# Side-chain swaps in a minibinder against a Bacteroidota thioredoxin domain-containing protein

The target is a thioredoxin domain-containing protein from Bacteroidota. Its binding site spans loops and helices, combining aromatic side chains, charged residues and exposed backbone.

Target sequence: MKLNKLFILGFFLFTTGNVFAQQKFEVYHPDADARQQVDEAVVRAAAEHKNVFLFIGGNWCGWCRKFYKFSKEDFQIDSLMKADYIVEHINFSKENRNLPLMQELDFPQRFGFPVFVILDEKGKRIHTQNSGYLEEGEGYSKKKVMEFLQQWSPAALEPAQYEQ

Starting minibinder, 89 residues: QSLLDYFSPSEIEMLRSIARRMQEIEEEDEENGGGETAEQIYIRLKESLDDEEMEVFNELHHQMRRHNQNEDEFDFDLFFEVLEEVLQQ

Here is the predicted structure of the unmutated complex.
Amino acid sequence: MKLNKLFILGFFLFTTGNVFAQQKFEVYHPDADARQQVDEAVVRAAAEHKNVFLFIGGNWCGWCRKFYKFSKEDFQIDSLMKADYIVEHINFSKENRNLPLMQELDFPQRFGFPVFVILDEKGKRIHTQNSGYLEEGEGYSKKKVMEFLQQWSPAALEPAQYEQ
Amino acid sequence: QSLLDYFSPSEIEMLRSIARRMQEIEEEDEENGGGETAEQIYIRLKESLDDEEMEVFNELHHQMRRHNQNEDEFDFDLFFEVLEEVLQQ
């Protein structure tokens, strides 16, 4: 009798091979220095005239994986995020909860995961986004996500657009 | 029918462990004179969880928000009531 782990796809199974080939979600690094991640992102944001997008969550987080895949697979969202944001994945897990940074950001984990924090190019926090408000069905709404990204872009915050 | 219908038996057992931890935190707060808000207790509870517990906890948070979408703020007291319901099972 072969491995029960291989029920996932119902495929006949060179099944042990399929299990080993499944890609693991590992975009968060518990051993990374989150302060350094943020500081370097702010430097890049200033150089590129972008904002910083802190994608707070963990490899344990199913909804974080859903948003990550959604943002990479939708051409318009992927393009918008690359154009306007320096994205950093900030780890929150048992190994490292990054509590000093969480406190500095006013405990964004209280909104559940993922939670998105927007910093301007000077490192000032300008928004915290509860990702639950961006949902549709069992995933994310393209309309709501596009609106969120556009509303917090550098262009949207340019004072010249609001003169008079 | 409750939000707990979205969880497997093993996830329910994990929620039960989390609920007992919540009660311990609430008892500690009371022994120290009280004063922590529901939100502060929620944060302390979340900080005590391992990754597997956190995933189930985060899913409960998600399901609650989905079912209470008429509210702009997360209802931490209701969240604790749902966790207490787990202990009745």

All structures and binding effects described here are computed predictions, with no experimental measurement behind them. Each design makes one swap in the incumbent, the best binder so far, and is compared with it.

## E59A

Binder E59, in helix 3, hydrogen-bonds to target W63. Under E59A, predicted binding is worse, and the incumbent stays. The variant cannot be placed reliably, so loss of that bond is only a plausible cause.

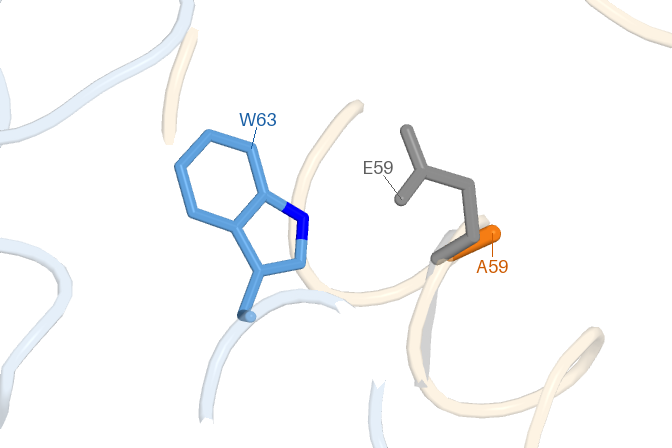
E59A overlaid on the earlier pose near target W63, with the old side chain gray, the new one orange and target residues blue. Only one of the repeated predictions is pictured each time, with dashes for its possible hydrogen bonds; the text goes by what most predictions agree on, which may be fewer bonds.

## D72W

Binder D72, in a loop, hydrogen-bonds through its backbone to target Y133. With D72W, the binder is predicted to be about as tight as the incumbent, which is retained. Tryptophan only grazes Y133, and binder M54 loses contact with target F92. The added bulk apparently finds little to grip.

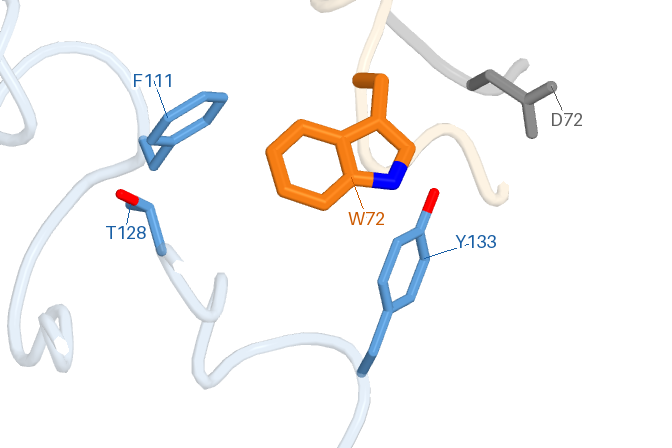
D72W, with the old binder overlaid on the new pose, near target F111, T128 and Y133.

## E39V

Binder E39, in helix 2, lies against target R110 and forms a salt bridge with it. The expected effect of E39V on affinity is beneficial, and the swap is kept. Valine still touches R110, while binder I43 gains target F107 and binder K46 stops packing against target Q109. Nonpolar contact may matter more here than charge pairing.

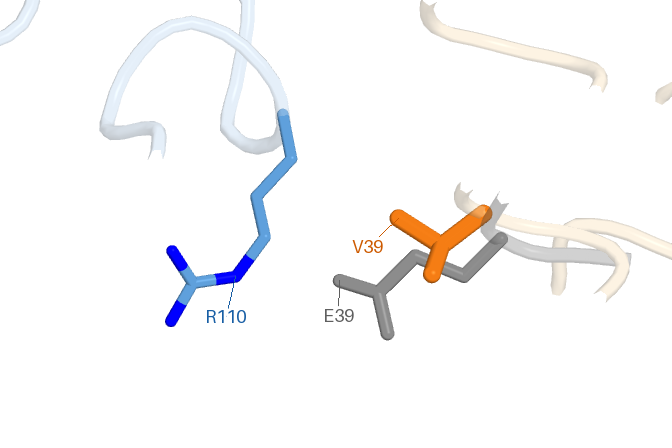
E39V beside target R110.

## S48V

Binder S48, in helix 2, only brushes target R97. Under S48V, modelled binding is far better, giving a new incumbent. Valine is equally peripheral, although binder K46 gains a backbone hydrogen bond to R97 and binder E47 stops resting against it. These contacts do not readily explain so large a gain.

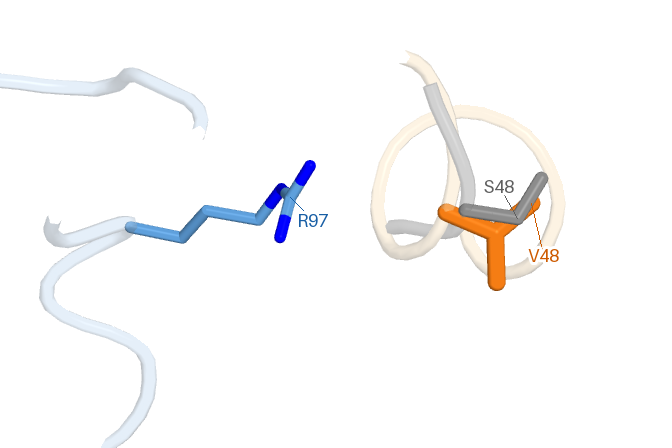
S48V beside target R97.

## L49F

Binder L49, in a loop, makes a backbone hydrogen bond to target R97. L49F yields a predicted looser binder than the incumbent and is dropped. The bond survives, and contacts appear with target S93 and Y133, but binder V39 and Y42 lose target R110, and binder I43 loses target F107. The ring may displace helix 2.

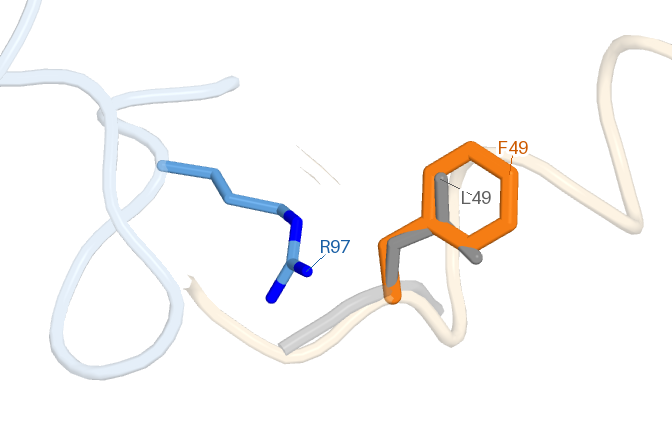
L49F beside target R97.

## D51K

Binder D51, in helix 3, rests against target W60 and hydrogen-bonds to the backbone of target K94, near the target's like-charged E95. The expected effect of D51K is strongly detrimental, and it is discarded. No reliable bound arrangement emerges. Lysine might complement E95, but its side chain cannot accept a hydrogen bond as aspartate's can.

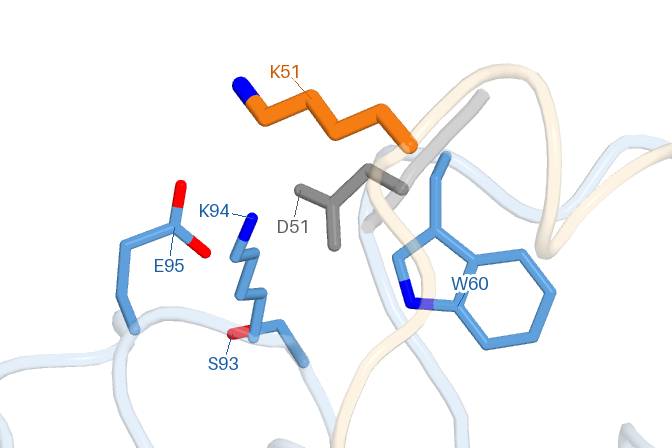
D51K among target W60, S93, K94 and E95.

## H62M

Binder H62, in helix 3, touches target W63 and hydrogen-bonds to the target's E135 and F113 backbone. Under H62M, computed binding is far worse, so histidine stays. Methionine contacts target W63, G112 and F113, and binder R66 gains a salt bridge to E135. These apparently cannot replace histidine's hydrogen bonds.

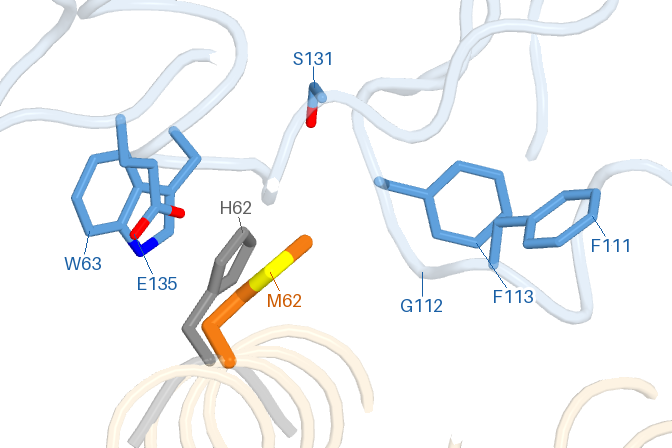
H62M among target W63, F111, G112, F113, S131 and E135.

## L49W

This design puts tryptophan in place of binder L49, whose backbone bonds to target R97. The resulting binder is predicted to be far looser than the incumbent and is set aside. Despite gains at target S93, K94 and E135, helix 2 loses the same contacts as with phenylalanine, suggesting that large rings here disturb its seating.

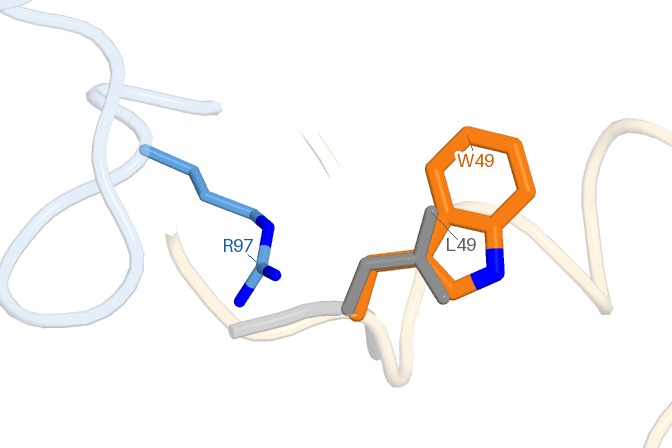
L49W beside target R97.

## I43T

Binder I43, in helix 2, lies against target F107 and R110. The predicted effect of I43T on affinity is strongly detrimental, and isoleucine remains. Threonine touches target Q109 instead of either partner. Its small, polar side chain probably suits the aromatic ring and arginine's aliphatic stem poorly.

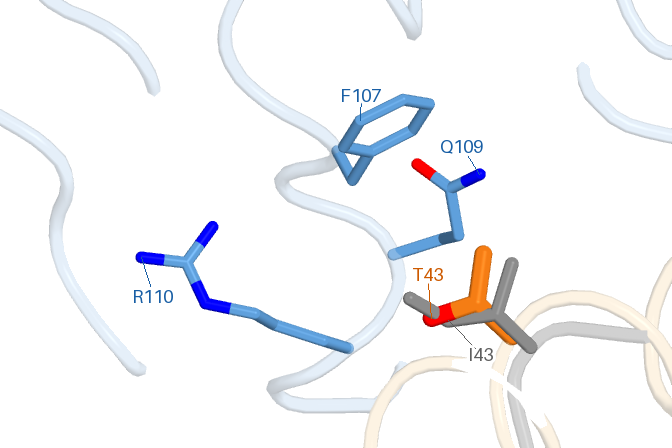
I43T near target F107, Q109 and R110.

## V48Y

Binder V48 makes only glancing contact with target R97. Under V48Y, predicted binding is essentially unaffected, and valine stays. Tyrosine also scarcely reaches R97. Since such different shapes fare alike, their advantage over serine may reflect greater hydrophobicity or an effect within the binder.

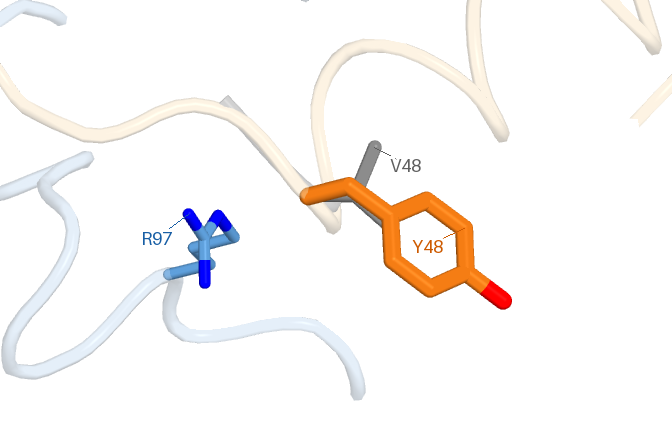
V48Y beside target R97.

## M54L

Binder M54, in helix 3, sits against target W60 and F92. M54L gives a predicted tighter binder, which becomes the incumbent. Leucine has the same partners, so the contacts alone do not explain the gain. Its less flexible side chain may fit these rings at a lower entropic cost.

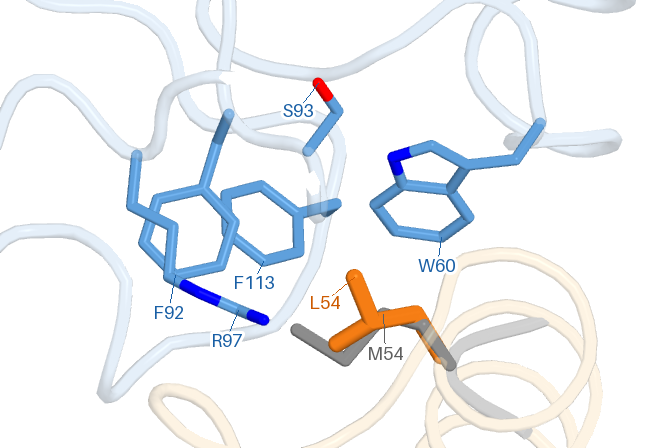
M54L among target W60, F92, S93, R97 and F113.

## L54N

Binder L54 now spans target W60 and F92. For L54N, the expected effect on affinity is detrimental, and leucine is retained. Asparagine keeps only W60. Among other shifts, binder N58 loses W60 and binder K46 loses its bond to the target's Q109 backbone. A polar amide seems ill suited to this aromatic patch.

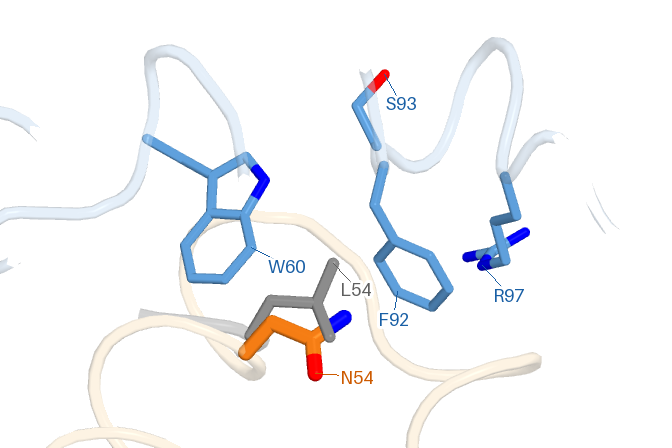
L54N among target W60, F92, S93 and R97.

## I43V

Binder I43 contacts target F107 and R110. Under I43V, modelled binding is about the same, leaving the incumbent in place. Like threonine, valine trades F107 for target Q109, but it keeps R110. As the two are similar in size, threonine's penalty probably reflects its polarity and the loss of R110.

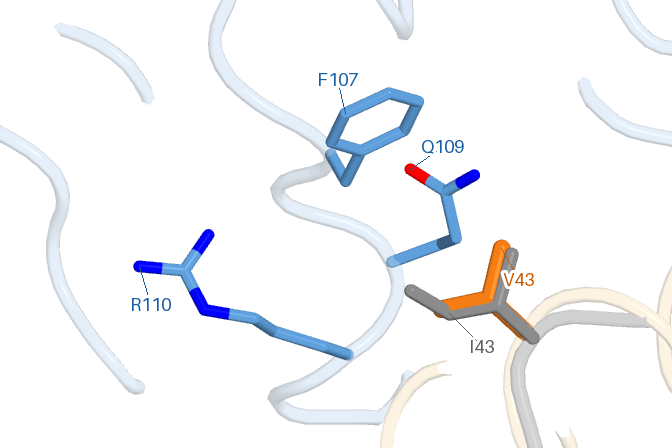
I43V near target F107, Q109 and R110.

## E47L

Binder E47, in helix 2, touches target L99 and bonds through its backbone to target R97. With E47L, the binder is predicted to be far looser than the incumbent, so glutamate stays. Both contacts persist, leaving the loss unexplained. Longer-range attraction between glutamate and R97 is one possibility.

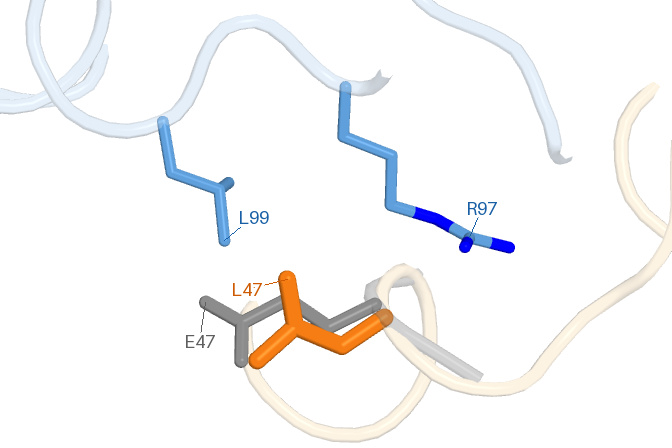
E47L near target R97 and L99.

## D51Q

Binder D51 engages the target's W60 and K94 backbone, close to target E95. The computed effect of D51Q on affinity is strongly detrimental, and it is rejected. Glutamine keeps W60 but bonds to E95 instead of K94, while binder I43, L54 and D72 lose target R110, F92 and Y133, respectively. Together with D51K, this suggests that the short aspartate helps position the whole binder.

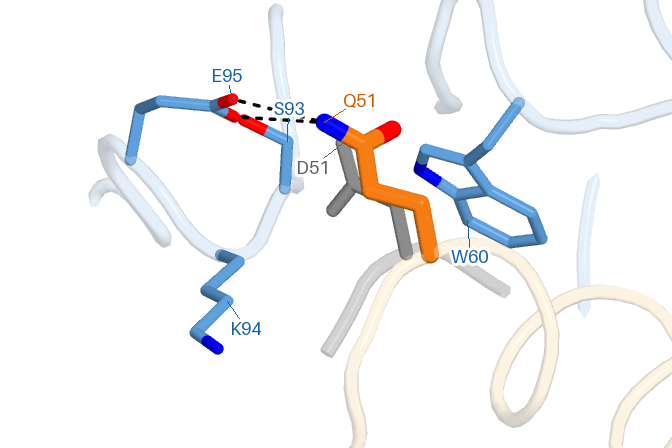
D51Q among target W60, S93, K94 and E95.

## K46Q

Binder K46, in helix 2, touches target F92 and F113, hydrogen-bonds to the target's Q109 backbone, and bonds through its own backbone to target R97. Under K46Q, predicted binding is better, and the swap is kept. Glutamine preserves both bonds and the F92 contact, and lies against Q109 instead of F113. Binder D51 also no longer sits close to target E95. A neutral amide may be easier to bury here than a charge.

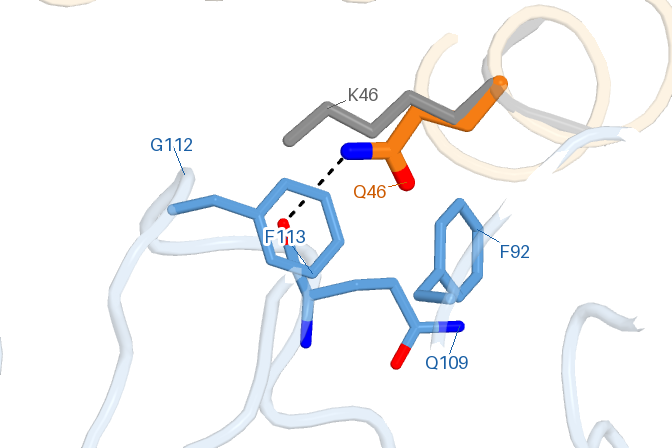
K46Q among target F92, Q109, G112 and F113.

## E39V, K46Q, S48V and M54L together

The best design carries these four swaps. It is predicted to bind far better than the starting minibinder, through a confidently modelled interface.

Final sequence: QSLLDYFSPSEIEMLRSIARRMQEIEEEDEENGGGETAVQIYIRLQEVLDDEELEVFNELHHQMRRHNQNEDEFDFDLFFEVLEEVLQQ

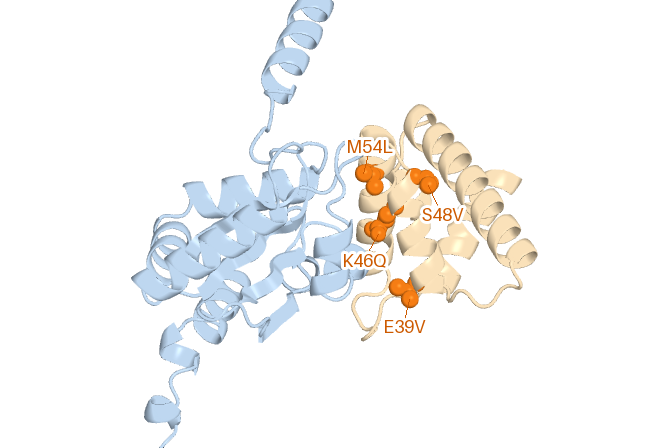
The final complex, with the target pale blue, the binder pale orange and side chains that differ from the start as orange spheres.

In binder helix 2, the predictions favor nonpolar contact with target R110, supplied by V39, the ring of Y42, and isoleucine or valine at 43. They prefer glutamine to lysine at 46, glutamate to leucine at 47, and valine or tyrosine to serine at 48. The backbones of binder residues 46, 47 and 49 hold target R97.

In helix 3, they favor leucine at 54 against target W60 and F92, flanked by hydrogen-bonding side chains: aspartate at 51 for the target's K94 backbone, glutamate at 59 for target W63, and histidine at 62 for target E135. Binder N58 and H61 bond to target backbone, while binder R65 and R66 pair with target E135 and E138, although no swap tests these four.

The predictions argue against large rings at binder position 49, small polar residues at 43 or 54, lysine or glutamine at 51, and nonpolar replacements at 47, 59 or 62.